# A nanobody against the ribonuclease P protein, residue by residue

## The starting design and its site

We begin with a 121-residue nanobody, modelled against two helical stretches and the C-terminal tail of its target, the ribonuclease P protein component from Bacillota. Every structure and binding outcome here was computed, and none was measured.

Target sequence: MIIIKNNKEYKSVYNCKDSISDYNIVLFVKKNNLGYNRFGFTAAKKIKLAVKRNIIRRRLKEIVRLNECNLKEGYDFVLMARVNAADSDYKSLEKSFFKLMKKKKMLKGDLNK

Starting nanobody: EVQLVESGGGLVQPGGSLTLSCAASGFISYLSNSAWYRQAPGKKRELVAGINHLEETKYMDSVKGRFTISRDNAKNSVYLQMNSLRAEDTAVYYCARHLLSRSGRRIDEHWGQGTLVTVSS

The predicted pose of the binder on its target:
Amino acid sequence: MIIIKNNKEYKSVYNCKDSISDYNIVLFVKKNNLGYNRFGFTAAKKIKLAVKRNIIRRRLKEIVRLNECNLKEGYDFVLMARVNAADSDYKSLEKSFFKLMKKKKMLKGDLNK
Amino acid sequence: EVQLVESGGGLVQPGGSLTLSCAASGFISYLSNSAWYRQAPGKKRELVAGINHLEETKYMDSVKGRFTISRDNAKNSVYLQMNSLRAEDTAVYYCARHLLSRSGRRIDEHWGQGTLVTVSS
């Protein structure tokens, strides 16, 4: 999993305003010219405790780590945890990830033998 | 801890039908690949059918047109409808679920204990 490390590139994805959200997550998507995916993870400032923000970011990272091979390639993604995500379990967050990625048509499927 | 439980196996006559079910007792990723495998005595385990998160399917050649795999995410279940059964289909059938890493290796892999299907007069 490749992380967006550059703050300018991170803001570029956020500022392109190609986003979708649900109860738990805001997903920002921007096509890149790299031939591979990059990811950013953030949490809403309304989640006051840094420990909670860090836990939620770790959960989002793990969901992506386990499922990134199912995504179309050549995109930058930013996943922002909304305040409600602080009280959501891993299952609820993964369902949000799946539904948002499907709605943005970012899922690819090819059966591994 | 996730457990996969197969059911629906049994004794059936040639030409008959069975429906296998595989229920998960925990969280299963919506993006998982699910599959049915079988192993007959003295043979290697072989892939029978697979289904992915987009409900795209794959079958071994000898079962195409006779077997149908399906999934129900709401029930955390995967099914194998087996029609026109033959003696050669006699085996222990296993449900499996996994994710793929970027390198194509299986990760987060779970297997059921198996259900016996016997096709015999």

Numbering is sequential along each chain and follows no antibody scheme. Mutations always refer to the binder.

CDR1 lay across the helices. Its F27 rested on target Y90, K91 and E94, while S29 and the backbone of Y30 hydrogen-bonded to target E94, and L31 nestled near target F97 and F98. CDR2 followed the target's tail from L107 onward, and CDR3 reached target L66, E68 and N112.

## Around the helices

In round 1, Y30S was predicted to weaken binding severely. The tyrosine had lain against target K95 and F98, and with serine the nanobody could not be placed reliably. Serine retains the backbone that bonded to target E94, so the likelier cause was the missing nonpolar bulk.

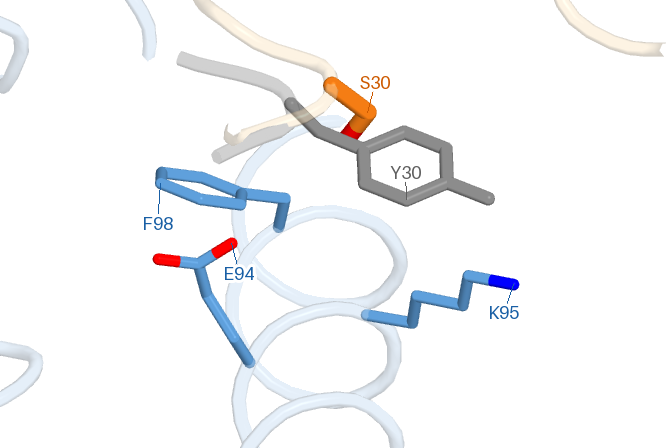
Y30S beside target E94, K95 and F98, with the old side chain in gray, the new one in orange and the target's residues in blue. Dashes in these pictures mark polar contacts in a single prediction; a bond that most other predictions lack is treated as absent in the text.

Round 2, H53E, was a large predicted loss. This CDR2 histidine had touched target N70 and L107 and hydrogen-bonded to the K108 backbone. Glutamate gave no dependable model, perhaps because a negative charge is costly to bury beside a leucine.

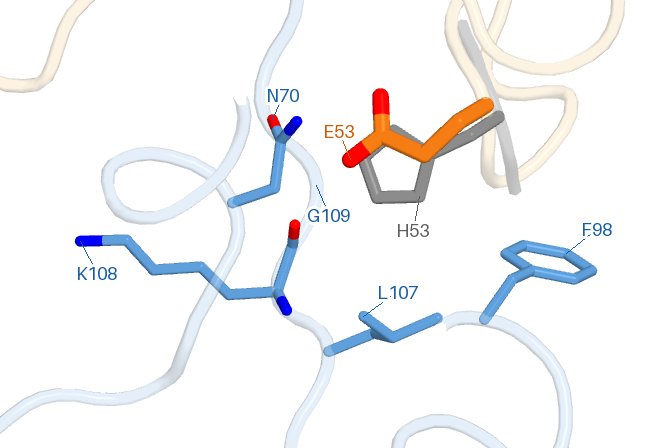
H53E laid onto the earlier design's pose, near target N70, F98, L107 and K108.

In round 3, L99R was predicted to boost binding, and it was carried forward. In CDR3, leucine had simply leaned on target L66. Arginine kept that contact and added hydrogen bonds to the L66 backbone and to N67, suggesting that this spot suited a long chain with a hydrogen-donating tip.

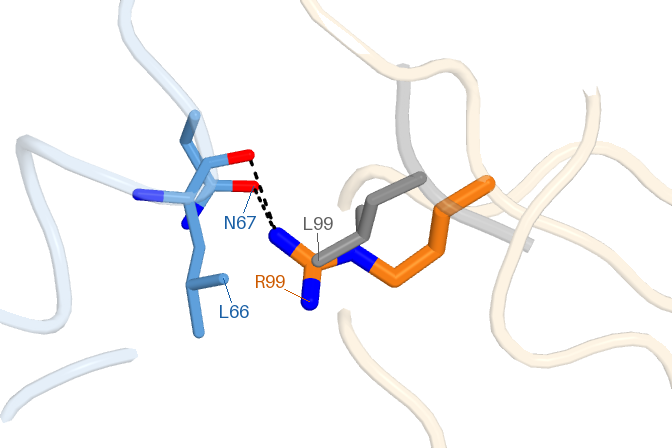
L99R beside target L66 and N67.

S29Q, in round 4, was computed to be strongly unfavorable. The serine had hydrogen-bonded to target E94, and the variant had no convincing bound position. Glutamine can form such bonds too, but was probably too long for the space.

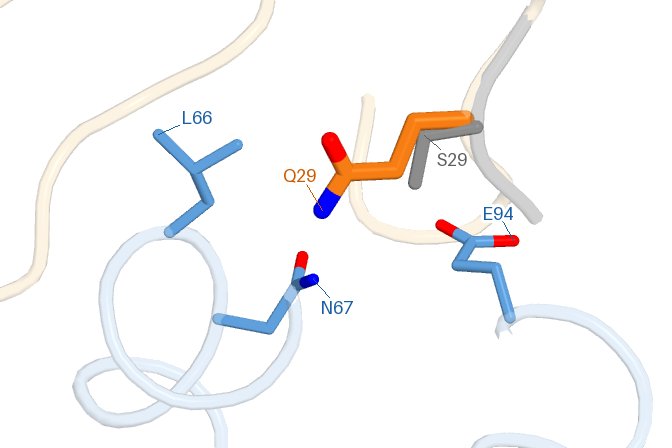
S29Q laid onto the earlier design's pose, near target L66, N67 and E94.

## The tail and the patch around target F98

Round 5 brought K58Y, which was predicted to diminish binding sharply. In the best design so far, this CDR2 lysine lay along target K113 and bonded to its backbone. Tyrosine left the complex uncertain, possibly because a rigid, neutral ring could not replace a flexible cation at the target's chain end.

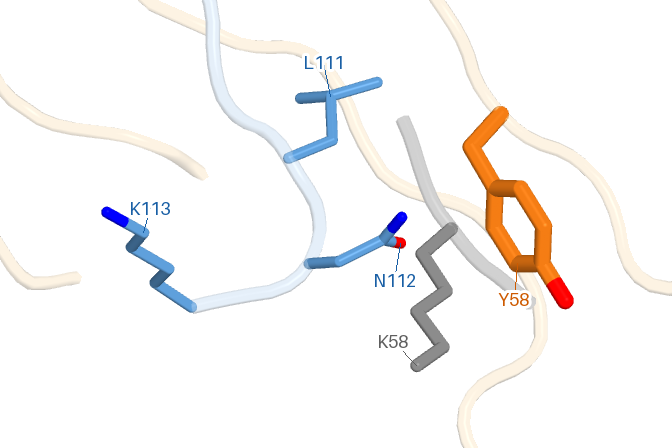
K58Y beside target L111, N112 and K113.

In round 6, H53F was a predicted gain and joined the best design so far. Phenylalanine gave up the bond to the target's K108 backbone, kept N70 and L107, and reached F98. Nearby, binder L31 traded target L107 for E94, which binder F27 no longer touched. Given the glutamate result, a ring seemed to suit this largely hydrophobic patch.

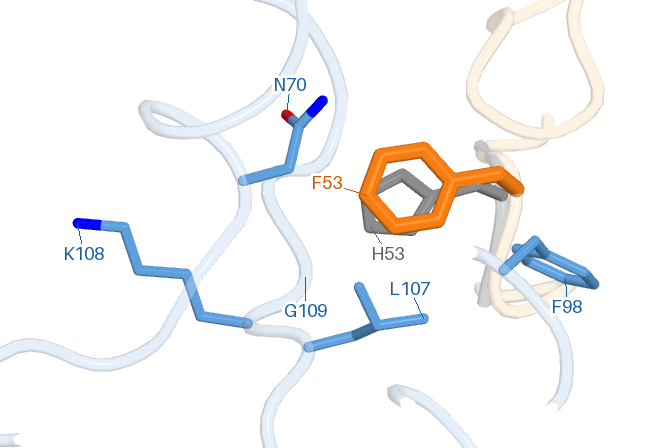
H53F among target N70, F98, L107 and K108.

Y30I, in round 7, left predicted binding about the same, so tyrosine stayed. Isoleucine preserved the backbone bond to target E94 and the contact with F98, while leaning on E94 in place of K95. Set beside serine, it suggests that nonpolar bulk mattered here more than aromaticity.

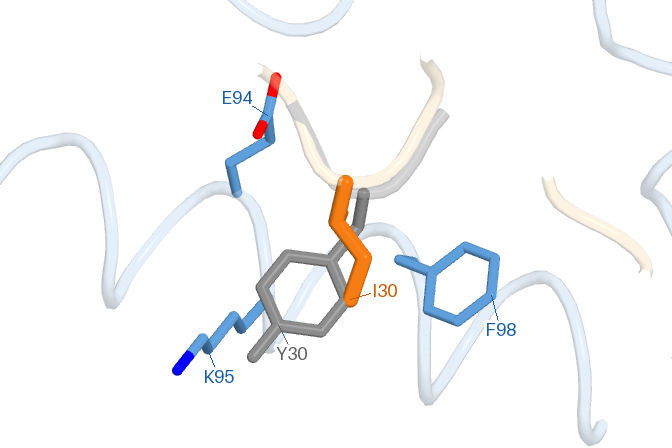
Y30I beside target E94, K95 and F98.

Round 8, K58R, was computed to be neutral and was not kept. By now the lysine rested on target L111 and bonded to its backbone. Arginine did both and also touched N112, so either long, positive side chain apparently served.

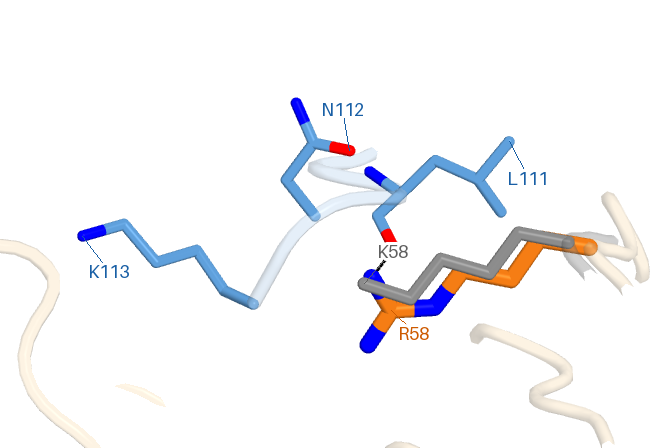
K58R beside target L111, N112 and K113.

In round 9, L31F was predicted to strengthen binding and was retained. Leucine already met target N67, N70, E94, F97 and F98, and phenylalanine kept them all while extending to L107. Elsewhere, binder F53 reached target G109 and binder H98 and L100 engaged target K113, though binder R99 stopped leaning on target L66. The larger ring plausibly filled the hollow between helices and tail more completely.

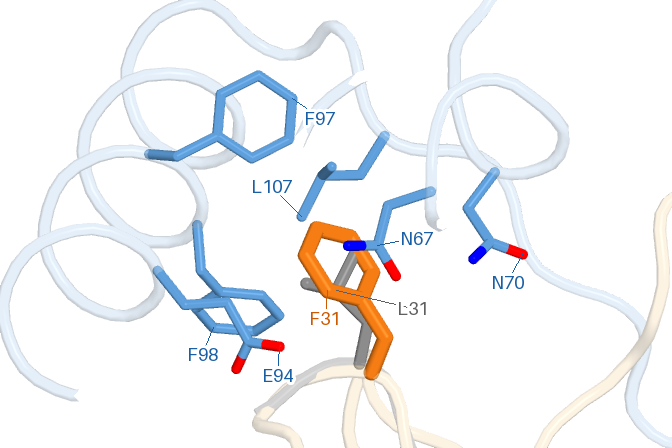
L31F among target N67, N70, E94, F97, F98 and L107.

## The rim

L54I, in round 10, made little predicted difference and was set aside. Leucine touched target L107 and K108, whereas isoleucine touched L107 and G109. The two isomers presumably offered L107 much the same hydrophobic surface.

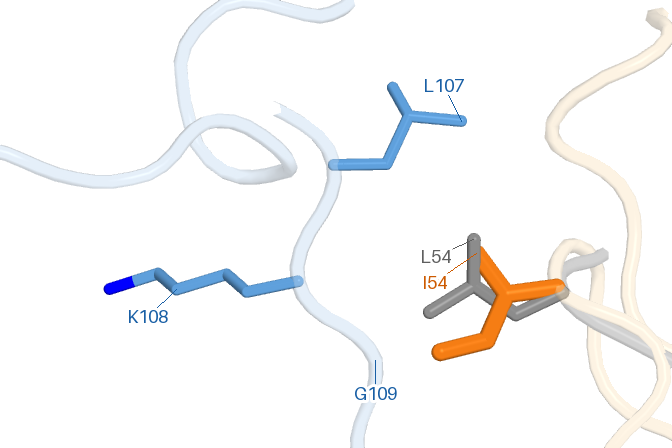
L54I beside target L107, K108 and G109.

Round 11, E56L, was likewise computed to be neutral, and glutamate remained. It had only grazed target L111, where leucine settled more fully. Meanwhile binder H98 lost its bond to the target's K113 backbone, as it had with L54I. Closer contact at the rim did not guarantee a better prediction.

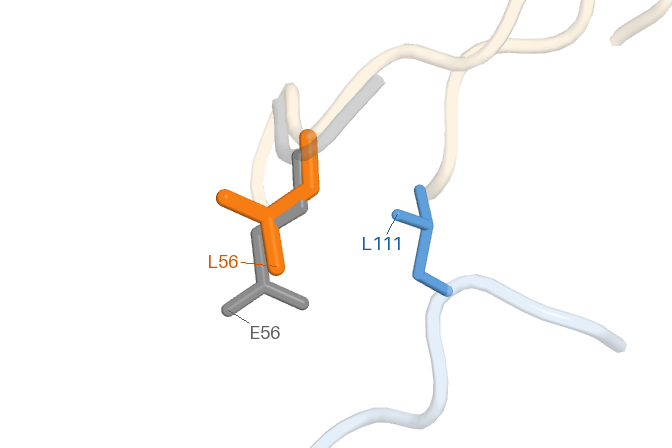
E56L beside target L111.

In round 12, S101G left predicted binding essentially unchanged and was not adopted. Serine and glycine each just brushed target C69, so there was probably little to win or lose at this CDR3 position.

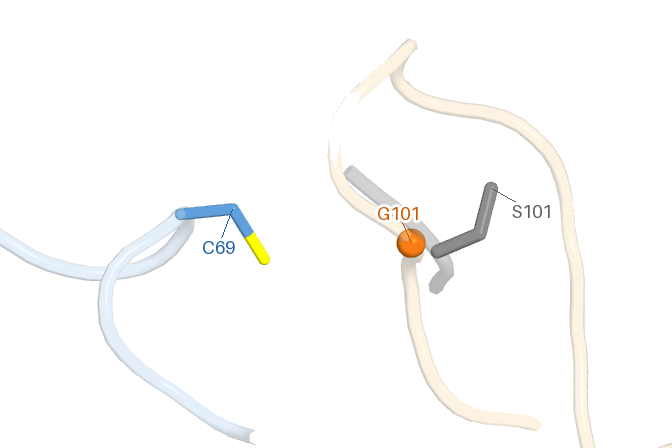
S101G beside target C69.

## Across the binding loops

Round 13 combined F31D, K58Q and R99L, for a large predicted loss. Beforehand, F31 had sat against target F97 and F98, while K58 and R99 bonded to the backbones of target L111 and L66, respectively. Afterward no trustworthy complex emerged. A carboxylate among aromatic rings is a plausible liability, but the binder also lost positive side chains, and the effects cannot be separated.

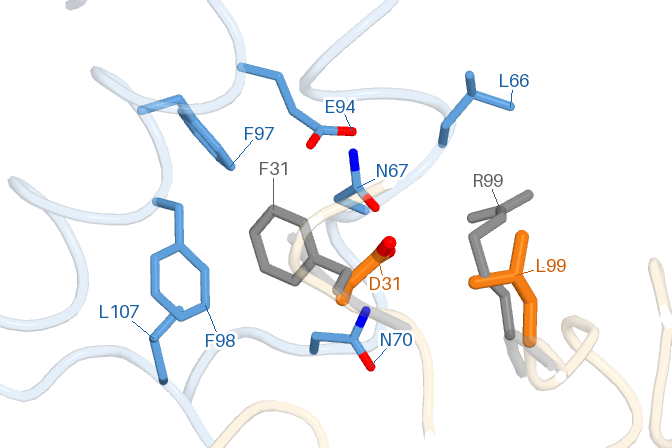
F31D and R99L laid onto the earlier design's pose, near target L66, N67, F97 and F98.

In round 14, N33R, F53H and S101G together were computed to be favorable, and all were carried forward. In CDR1, asparagine had bonded to the target's K113 backbone, whereas arginine hydrogen-bonded to N70 and formed a salt bridge with D110. The restored histidine kept target F98 and regained the K108 backbone bond, giving up N70, L107 and G109. Glycine still only skimmed target C69, and binder R99 lost its bond to the target's L66 backbone.

An arginine linking helix to tail is an attractive explanation, since glycine alone had been neutral and phenylalanine had earlier outdone histidine. But N33R was never tried alone, so the credit belongs to the combination.

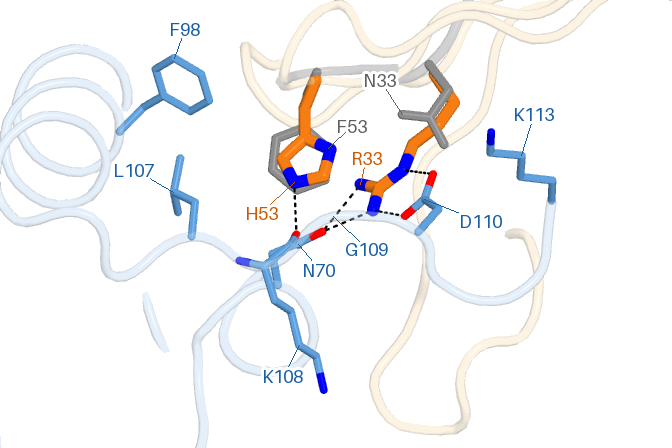
F53H and N33R near target N70, F98, K108, D110 and K113.

Round 15, with F27L, Y30W and R102K, was predicted to weaken binding relative to that new design. Leucine at 27 held target K91 but lost Y90. Tryptophan reproduced the tyrosine's contacts, and lysine at 102 lost a faint touch on target E68. The missing aromatic contact with Y90 may have mattered, though no variant isolated it.

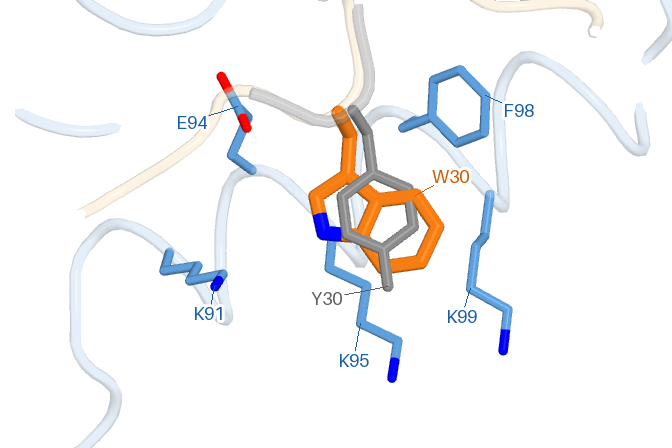
Y30W near target K91, E94, K95 and F98.

In round 16, Y30V, L54D and E56R were predicted to diminish binding greatly. Valine kept the tyrosine's partners, aspartate still met target L107, and arginine bonded to the target's G109 backbone and touched L111. The contacts alone hardly explain so large a drop. Possible contributors were the charge beside L107 and losses elsewhere, as binder F31 parted from target L107 and binder R33 lost its bond to target N70.

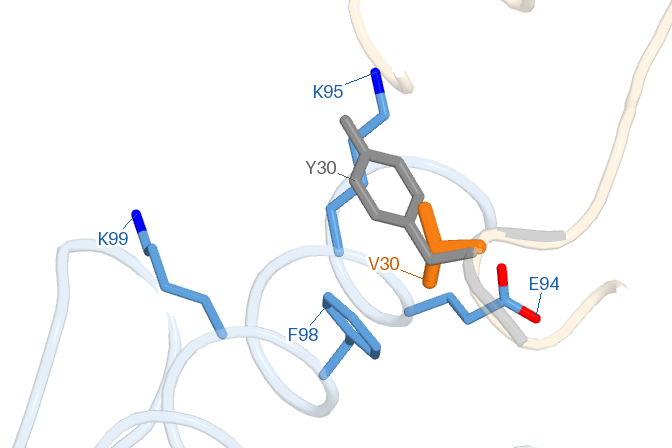
Y30V near target E94, K95, F98 and K99.

Round 17 joined Y30R, R33L and N52P, and was computed to be highly unfavorable. Y30 had covered target K95 and F98, R33 had linked target N70 and D110, and N52 had rested against D110. The variant could not be positioned with any certainty. Repulsion from K95, the loss of the salt bridge and a loop distorted by proline are all candidate causes.

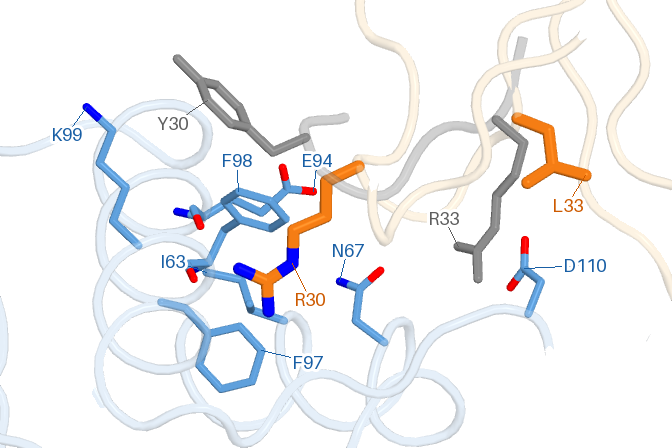
Y30R and R33L laid onto the earlier design's pose, near target E94, F97, F98 and D110.

In round 18, L54Q was a predicted loss. Glutamine kept leucine's contact with target L107 and even added hydrogen bonds to the L107 and K108 backbones. Since isoleucine had been tolerated, we might infer that those bonds did not repay the cost of pulling an amide out of water and surrendering hydrophobic surface.

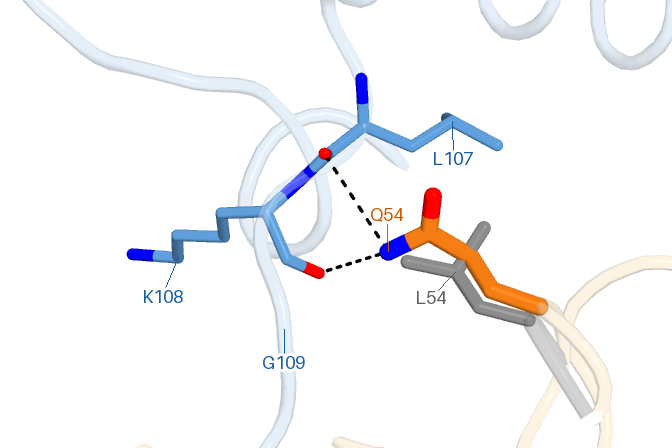
L54Q beside target L107, K108 and G109.

## The whole interface

The best design overall came from round 14. It differed from the start by L31F, N33R, L99R and S101G, which amounted to a large predicted gain, and its interface was modelled with confidence.

Final nanobody: EVQLVESGGGLVQPGGSLTLSCAASGFISYFSRSAWYRQAPGKKRELVAGINHLEETKYMDSVKGRFTISRDNAKNSVYLQMNSLRAEDTAVYYCARHRLGRSGRRIDEHWGQGTLVTVSS

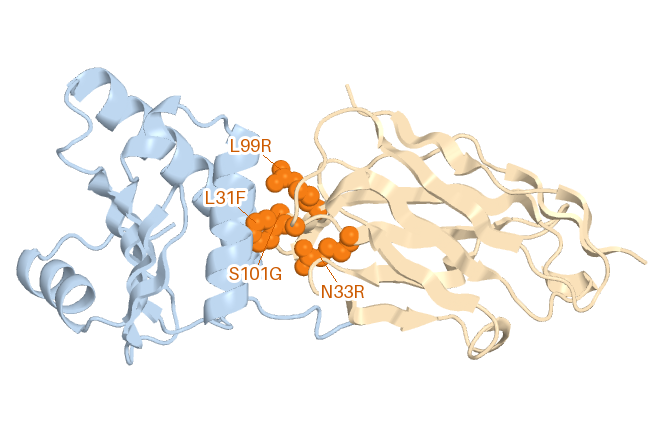
The final complex, with the target in pale blue, the binder in pale orange and the side chains that differ from the start as orange spheres.

So what did this target want? At the center, the predictions favored phenylalanine at binder position 31, against target F97, F98 and L107. Around it they favored a sizeable hydrophobic side chain at 30, a ring at 53, and leucine or isoleucine at 54. The favored polar side chains were a small serine at 29 for target E94, arginine at 99 for target N67, and lysine or arginine at 58 for the tail. Arginine at 33, between target N70 and D110, was favored as part of a combination, while positions 56 and 101 showed some latitude.

The predictions argued against serine at 30, glutamine at 29 or 54, tyrosine at 58 and glutamate at 53. Aspartate at 31 or 54 appeared only in unfavorable combinations, which tentatively supports keeping negative charge away from the target's hydrophobic patch.